# A minibinder for beta-glucanase, mutation by mutation

The starting design is an 84-residue minibinder that sits against a Bacillales beta-glucanase by pairing its backbone with the target's strands. Every structure here, and every gain, loss or unchanged result, is a computational estimate rather than a measurement.

Target sequence: MRLALTSPSYNKFDCGENRSVQTYGYGLYEVRMKPAKNTGIVSSFFTYTGPTDGTPWDEIDIEFLGKDTTKVQFNYYTNGAGNHEKIVDLGFDAANAYHTYAFDWQPNSIKWYVDGQLKHTATNQIPTTPGKIMMNLWNGTGIDEWLGSYNGVNPLYAHYDWVRYTKK

Starting binder: DAAEIQSMYIGQNDDGSIRVELTDSLGRAPAVNLPVVGDPILEDLAIDDQARSVRLRLRDEDGNIIVRLITLNDDGTLTVERLQ

Modelled complex:
């Protein structure tokens, strides 16, 4: 499975956004993936809910900046409050092989894992609102300091071998 | 609540087909394998916990659009509906 970014259209795929809106809560969220490697793009696996869903903005992220796929960024938002970014050096280039990334979302913590190894724990302002599982691949504009500048290279693919959610 | 979704797996088998597995609250893990051409593009994935269903939209390498609604039934089986 893959997500594509193509020249004629920006492809952003949201898992779980439809007329019968579904939400997930606490539990283990797992993905086996290879992000796209290119300046100015993001490959991601996350949970999201917000005002268009009739809820506060709550979100939990795994993000790969295509400018440097030897790192992963974890983050979360609780009632619209962000600034919980954690960048982790992977010790490998995520774009070169499939690896397993996860977060375990509990009432009082979020724990992020890479290949089953704990890499980060958050215990402050943990989201409480069930959200949707989402994956996207997108290019940024006006945020070049974070992403680098997108250079128009296409097609680009983020590859997803599997996704798993387990209620816990 | 018997037959509630406890876990969901969506992945690609070695033969290239897409496996969807829904583990229910009783530990049953029914699955379906969706035939696709090549390495498909995942265009949409929607999960409805109240309906106990997953909706999947794929585009295969021949450009075919595959839309399936996979529902976990009370008896621990899956119903697969073709939406496109």
């Amino acid at each position: 499975m893959r997500l594509a970014l193509t020249s004629p259209s920006y492809n952003k795929f949201d898992c779980g956004e439809n007329r019968s809106v579904q939400t997930y809560g606490y539990g283990l969220y797992e993905v086996r993936m290879k992000p796209a490697k290119n300046t100015g793009i993001v490959s991601s696996f996350f949970t999201y809910t917000g005002p268009t869903d009739g809820t506060p903005w709550d979100e939990i992220d795994i993000e790969f900046l295509g400018k440097d796929t030897t790192k992963v960024q974890f983050n979360y938002y609780t009632n619209g409050a962000g600034n919980h970014e954690k960048i982790v050096d992977l010790g490998f280039d995520a774009a070169n092989a499939y690896h397993t990334y996860a977060f375990d979302w509990q009432p009082n913590s979020i724990k992020w894992y890479v290949d089953g190894q704990l890499k980060h724990t958050a215990t402050n302002q943990i989201p409480t609102t069930p959200g949707k599982i989402m994956m996207n691949l997108w290019n940024g504009t006006g945020i070049d300091e974070w992403l680098g500048s997108y250079n128009g290279v296409n097609p680009l693919y983020a590859h997803y071998d599997w996704v798993r959610y387990t209620k816990k | 609540d018997a037959a509630e979704i406890q876990s969901m797996y969506i992945g690609q088998n070695d033969d290239g087909s897409i496996r969807v597995e829904l583990t229910d609250s009783l530990g049953r893990a029914p699955a379906v394998n969706l035939p696709v051409v090549g390495d498909p593009i995942l265009e949409d994935l929607a999960i409805d916990d109240q309906a106990r269903s997953v909706r999947l939209r794929l585009r295969d390498e021949d450009g075919n659009i595959i839309v399936r609604l996979i529902t976990l039934n009370d008896d621990g089986t899956l119903t697969v509906e073709r939406l496109q």

Along the binder's first strand, Q6, M8, I10 and Q12 make backbone hydrogen bonds with target K167, Y165, V163 and D161, while Y9 rests on target W162. Binder P40 and L42, leading into the fourth strand, pair with target R2, and binder I10 and I18 meet target M1. Farther along, binder I47 lies against target Y24, and the following loop reaches target Q22 and K167.

## Step 1: E43L and L45R

E43L and L45R on the binder send predicted binding sharply down from the starting design, our first parent sequence. Both lie in the fourth strand, where E43 has no stable target contact and L45 grazes target M135. The variant cannot be placed reliably, so there are no new contacts to read. A charge beside methionine may be costly, but the two mutations cannot be separated. Neither is kept.

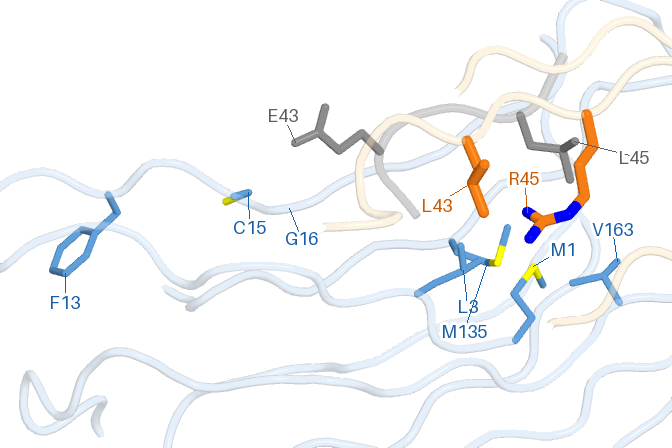
L45R and E43L near target L3, F13, M135 and V163, with old side chains gray, new ones orange and target residues blue. The close-ups each come from a single predicted structure, whose polar contacts are dashed; the text follows the consensus of the predictions, so the two can differ.

## Step 2: D48N

The D48N variant's affinity is estimated to be lower than the parent's. At the end of the fourth strand, either side chain only brushes target Q22. With the charge gone, target K167 switches its salt bridge from binder D49 to E4, and binder S7 gains hydrogen bonds to target Y165 and T166. These exchanges do not clearly explain the decline. D48 stays.

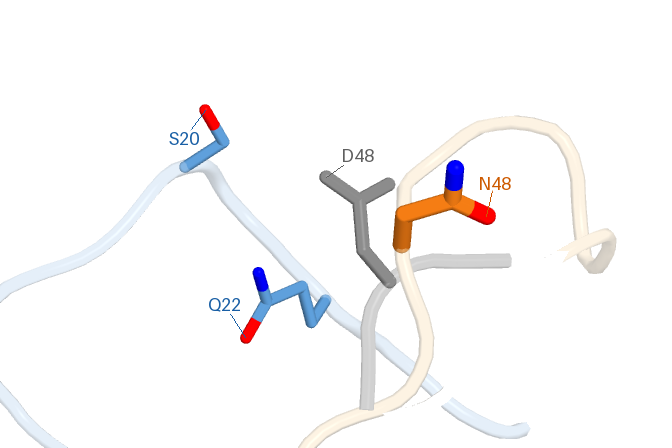
D48N beside target S20 and Q22.

## Step 3: Y9I

Judged against the parent sequence, Y9I confers greatly diminished predicted binding. This first-strand tyrosine lies on target W162, and isoleucine keeps that contact while adding target R164. Touching more residues need not mean fitting better: a flat ring probably suits the tryptophan surface more than a short, branched chain does. Y9 remains.

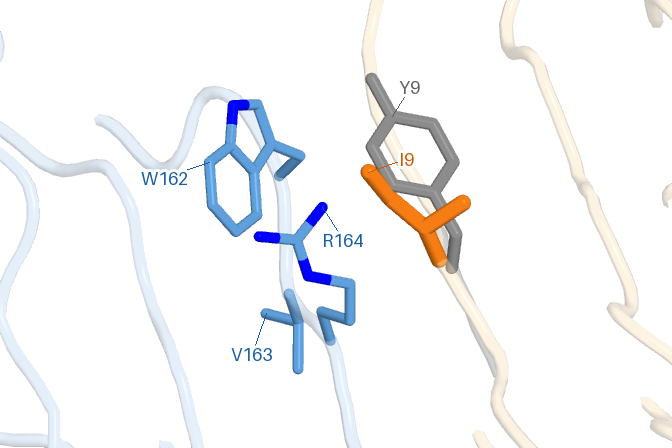
Y9I with target W162, V163 and R164.

## Step 4: A46F

In the A46F variant, modelled recognition of the target is about unchanged. Alanine has no lasting contact from this fourth-strand site, whereas phenylalanine reaches target loop residues E17 and N18. Binder D49 also loses its backbone hydrogen bond to target Q22. A nonpolar ring may gain little against such polar neighbours, and the mutation is not carried forward.

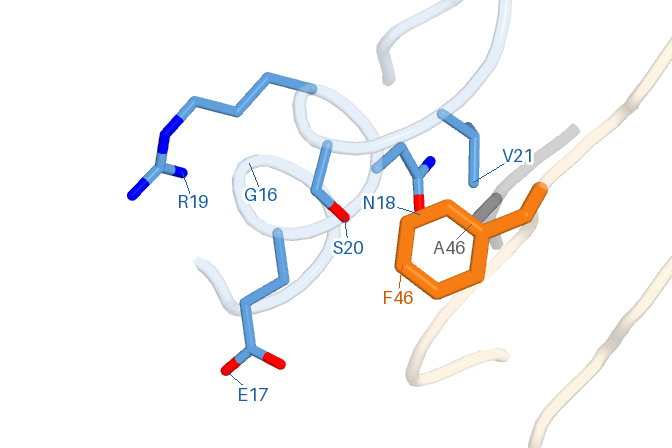
A46F along the target segment from G16 to V21.

## Step 5: Y9I, Q12K and E43V

Predicted binding with Y9I, Q12K and E43V worsens. I9 again meets target W162 and R164. K12 leans on target M1 but lacks the glutamine's hydrogen bonds to the backbone of target M1 and D161, while V43 just reaches target N18. Binder I41 gains target L3, but binder I18 leaves target M1 and binder D49 loses its bond to target Q22.

The drop is smaller than for Y9I alone, so one or both companions may compensate in part. All three are discarded.

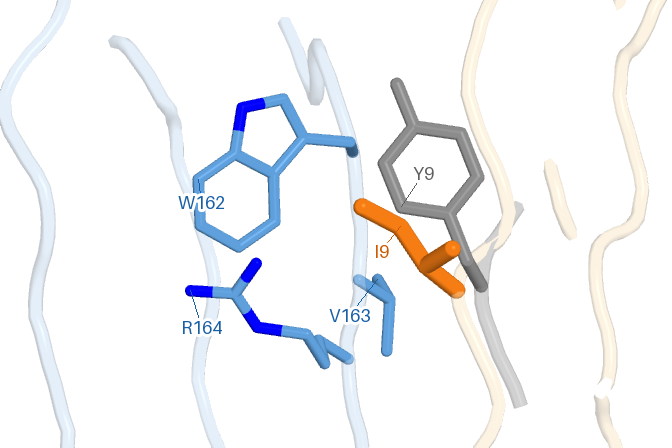
Y9I, one of this step's mutations, near target W162, V163 and R164.

## Step 6: Y9F

The prediction for Y9F places it roughly level with the parent. Phenylalanine keeps target W162 and adds R164; elsewhere, binder L42 gains target F13 and binder D49 gives up its bond to target Q22. Set beside Y9I, this suggests that the ring matters and the hydroxyl is dispensable. The parent keeps its tyrosine.

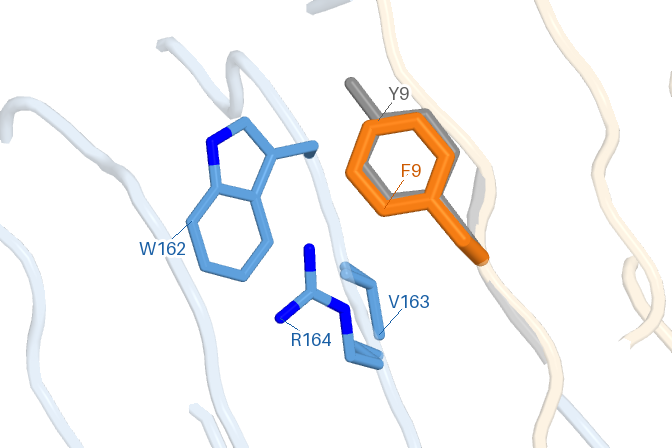
Y9F alongside target W162, V163 and R164.

## Step 7: I47F

I47F on the binder takes predicted binding up. Like isoleucine, the phenylalanine sits against target Y24, but its backbone now hydrogen-bonds to that residue too, although binder D49 loses its bond to target Q22. An aromatic ring plausibly fits the tyrosine better and settles this end of the fourth strand. The I47F variant becomes the parent sequence.

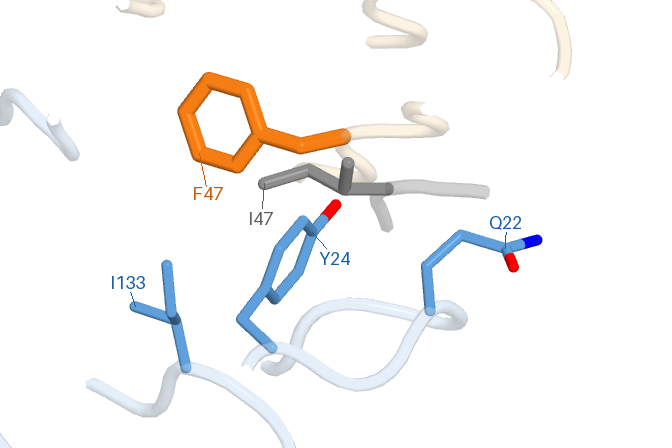
I47F among target Q22, Y24 and I133.

## Step 8: I70V

The I70V variant's affinity is estimated to be close to that of the new parent. Neither residue at this sixth-strand position holds a contact with the target, which fits the loss of one carbon having little effect. The mutation is not adopted here.

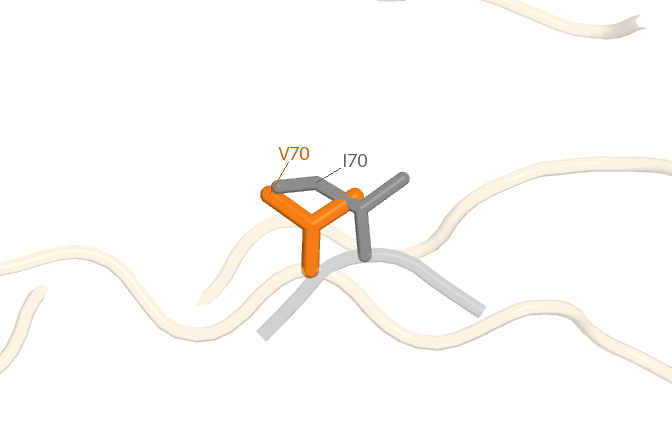
I70V, with no target residue near enough to be drawn.

## Step 9: I10L, Q12Y and D44W

Relative to the parent, I10L, Q12Y and D44W confer much weaker computed binding. L10 keeps its backbone pairing with target V163 but loses target M1. Y12 still pairs with target D161, trading its hydrogen bond to target M1 for packing. In the fourth strand, D44 only skims target N18, whereas W44 presses on target Y24, I133 and V163.

The whole binder shifts, its I18 leaving target M1 and its D39 losing hydrogen bonds to target R2 and H159. The added bulk may pry the interface out of position, though no single mutation can be blamed. The parent stands.

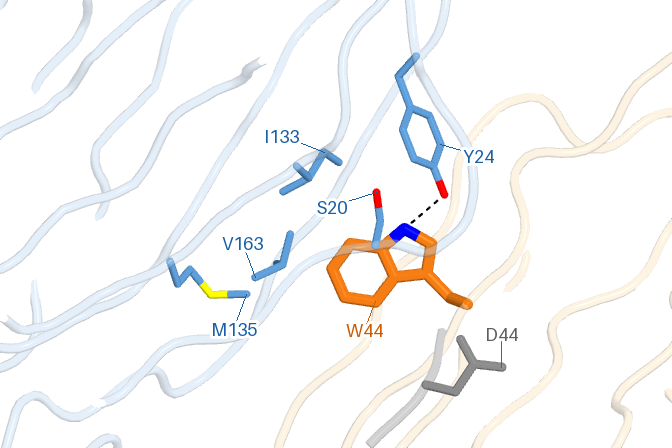
D44W near target Y24, I133, M135 and V163, with the old binder laid onto the new pose.

## Step 10: I18L and F47W

In the variant with I18L and F47W, predicted recognition is poorer. Second-strand L18 contacts target M1 as isoleucine does. W47 keeps both the packing and the backbone bond to target Y24, and adds target V163. The contacts do not account for the loss; tryptophan could be too large, or leucine less well shaped. Both are dropped.

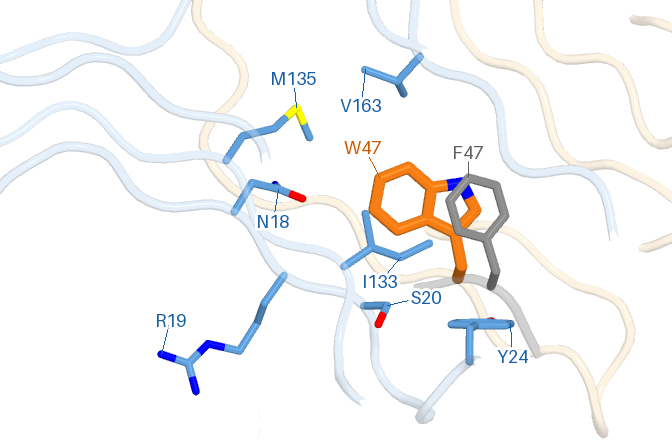
F47W with target Y24, I133, M135 and V163.

## Step 11: M8Y, I10V and A46W

Binding with M8Y, I10V and A46W is predicted to improve. Binder position 8 keeps its backbone pairing with target Y165, while its side chain moves from target Y24 onto Y165 itself. The smaller V10 preserves the contacts with target M1 and V163. Where A46 scarcely reaches target Y24, W46 lies on target G16 and hydrogen-bonds to its backbone.

Aromatic packing across the paired strands and a new hold on the loop could both help, but the credit cannot be divided. All three enter the parent sequence.

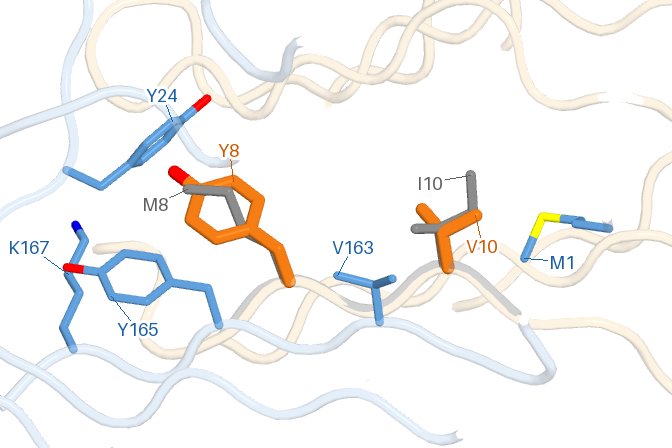
M8Y and I10V near target M1, Y24, V163 and Y165.

## Step 12: I18R, I41T and D48N

The calculation places I18R, I41T and D48N together far below the parent. Beforehand, I18 rests on target M1, I41 lightly touches target R2 and A4, and D48 meets target Q22. Afterwards, no dependable binding arrangement emerges. Arginine seems ill suited to a methionine contact, and D48N alone is unfavourable in step 2, but each mutation's share is unknown. None is retained.

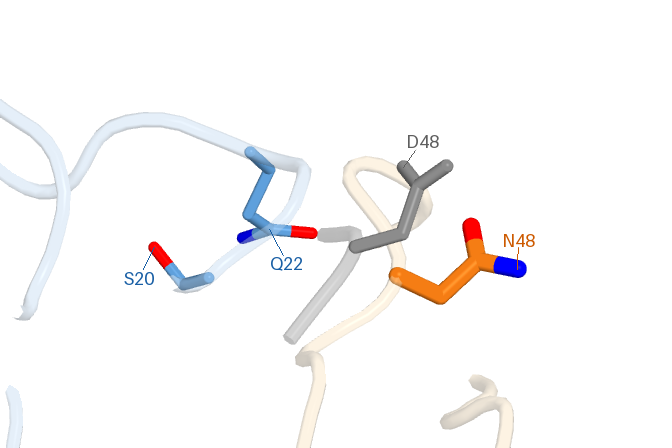
D48N, one of this step's mutations, next to target S20 and Q22.

## Step 13: F47H

F47H on the binder brings predicted binding steeply down. Histidine still lies against target Y24, but loses the backbone hydrogen bond to it and the packing on target I133. A salt bridge from binder D39 to target R2 also disappears. The smaller, more polar ring probably fills this hydrophobic patch poorly, so aromaticity alone seems insufficient. F47 stays.

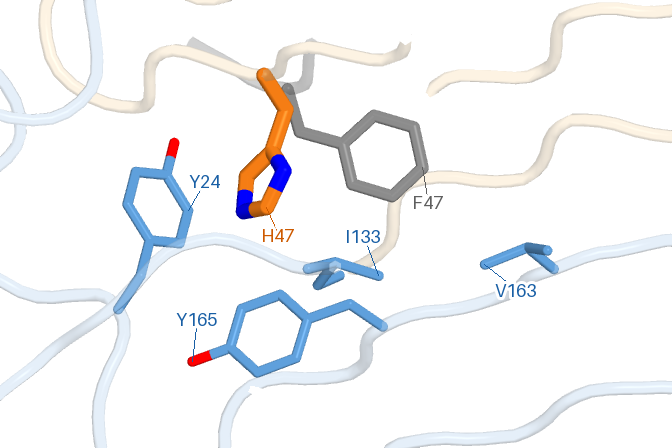
F47H among target Y24, I133, V163 and Y165.

## Step 14: Y9W and L42A

With Y9W and L42A, affinity is estimated to be lower than the parent's. W9 touches the same target residues as tyrosine, W162 and R164. A42 retains target M1 and the backbone pairing with target R2 but no longer reaches target F13, and binder I18 comes away from target M1. Thinner hydrophobic packing is a reasonable explanation, although Y9W may contribute. Neither is kept.

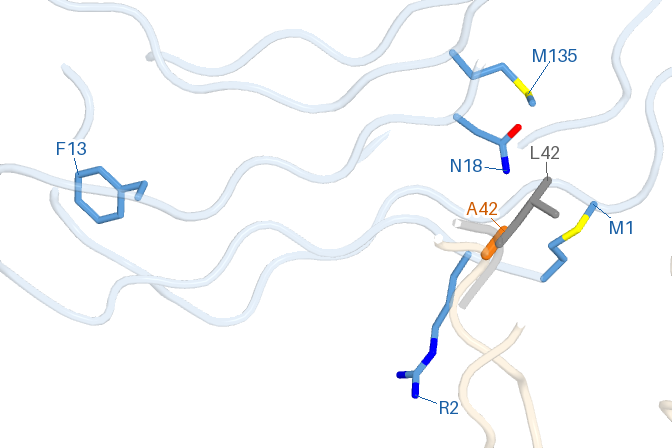
L42A near target M1, R2, F13 and M135.

## Step 15: R55Y and I70V

Judged against the parent, R55Y and I70V confer improved predicted binding. These fifth- and sixth-strand positions have no persistent target contact before or after, but binder E61 gains a salt bridge to target R2. I70V alone is neutral on an earlier parent, which hints at R55Y or the combination. Any effect is presumably indirect, and the contacts do not show how it arises. Both are carried forward.

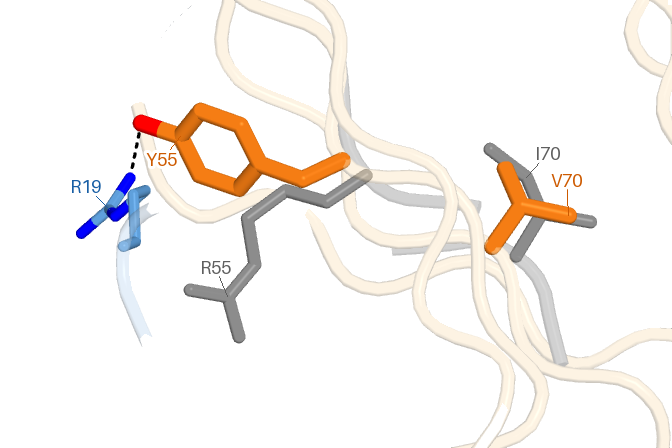
R55Y and I70V, shown with target R19.

## Step 16: Y8R and D48A

Predicted binding with Y8R and D48A worsens greatly. R8 maintains the backbone pairing with target Y165 but loses the tyrosine's packing on it. A48 gives up target Q22 for glancing contacts with target E17 and Y24, and binder I5 loses its backbone bond to target K167. Lost packing at either mutated site could be responsible. The parent is unchanged.

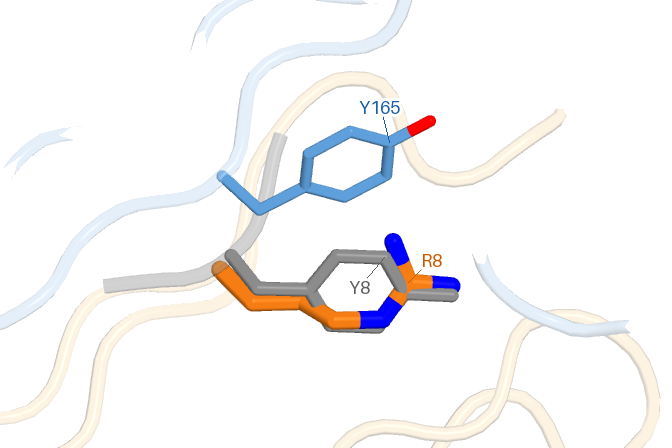
Y8R beside target Y165.

## Step 17: I18W and E43A

The estimate for I18W and E43A places the pair far below the parent sequence. W18 loses the isoleucine's contact with target M1, while position 43 remains without a steady partner. Binder V10 also leaves target M1, and binder D39 loses hydrogen bonds to target M1 and R2. The clustered losses suggest that tryptophan crowds this corner, though E43A is not tested alone. Both are rejected.

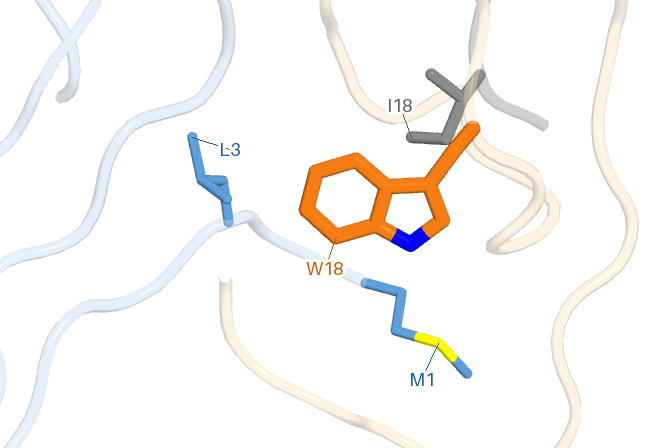
I18W near target M1 and L3.

## The final design

The best design is the one from step 15, carrying M8Y, I10V, A46W, I47F, R55Y and I70V. Its predicted binding is far better than the starting design's, and its interface is modelled with confidence.

Final binder: DAAEIQSYYVGQNDDGSIRVELTDSLGRAPAVNLPVVGDPILEDLWFDDQARSVYLRLRDEDGNIIVRLVTLNDDGTLTVERLQ

In this model, binder F47 nestles among target Y24, I133, V163 and Y165, while binder L42 and L45 rest on target M135 and V163, respectively. Binder W46 now lies along target R19, S20 and Q22, so its earlier bond to target G16 is not a fixed feature.

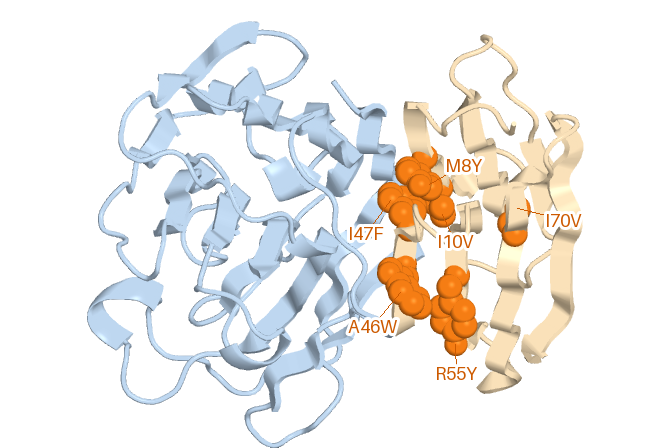
The whole final complex, with the target pale blue, the binder pale orange and side chains that differ from the start as orange spheres.

## What this target wants from a binder

The predictions favor backbone pairing along two edges: binder positions 6, 8, 10 and 12 with the target strand from D161 to K167, and positions 40 and 42 with target R2. On that frame, the clearest side-chain preferences are phenylalanine at binder 47, over isoleucine or histidine, and tyrosine or phenylalanine at binder 9, over isoleucine. Binder Y8, V10 and W46 are favored as a group.

Around target M1 and M135, the favored designs keep moderately sized aliphatic residues at binder 10, 18, 42 and 45. Polar residues complete the interface, with binder D39 and E61 at target R2, binder D48 and Q50 at target Q22, and binder D49 at target K167. Aspartate is preferred to asparagine at binder 48.

The predictions argue against arginine at binder 8, 18 or 45, tryptophan at 18, 44 or 47, and alanine at 42 or 48, although each of these warnings comes from combined mutations. Overall, they favor side chains that fit their patch and leave the surrounding hydrogen bonds in place over those that merely touch more of the target.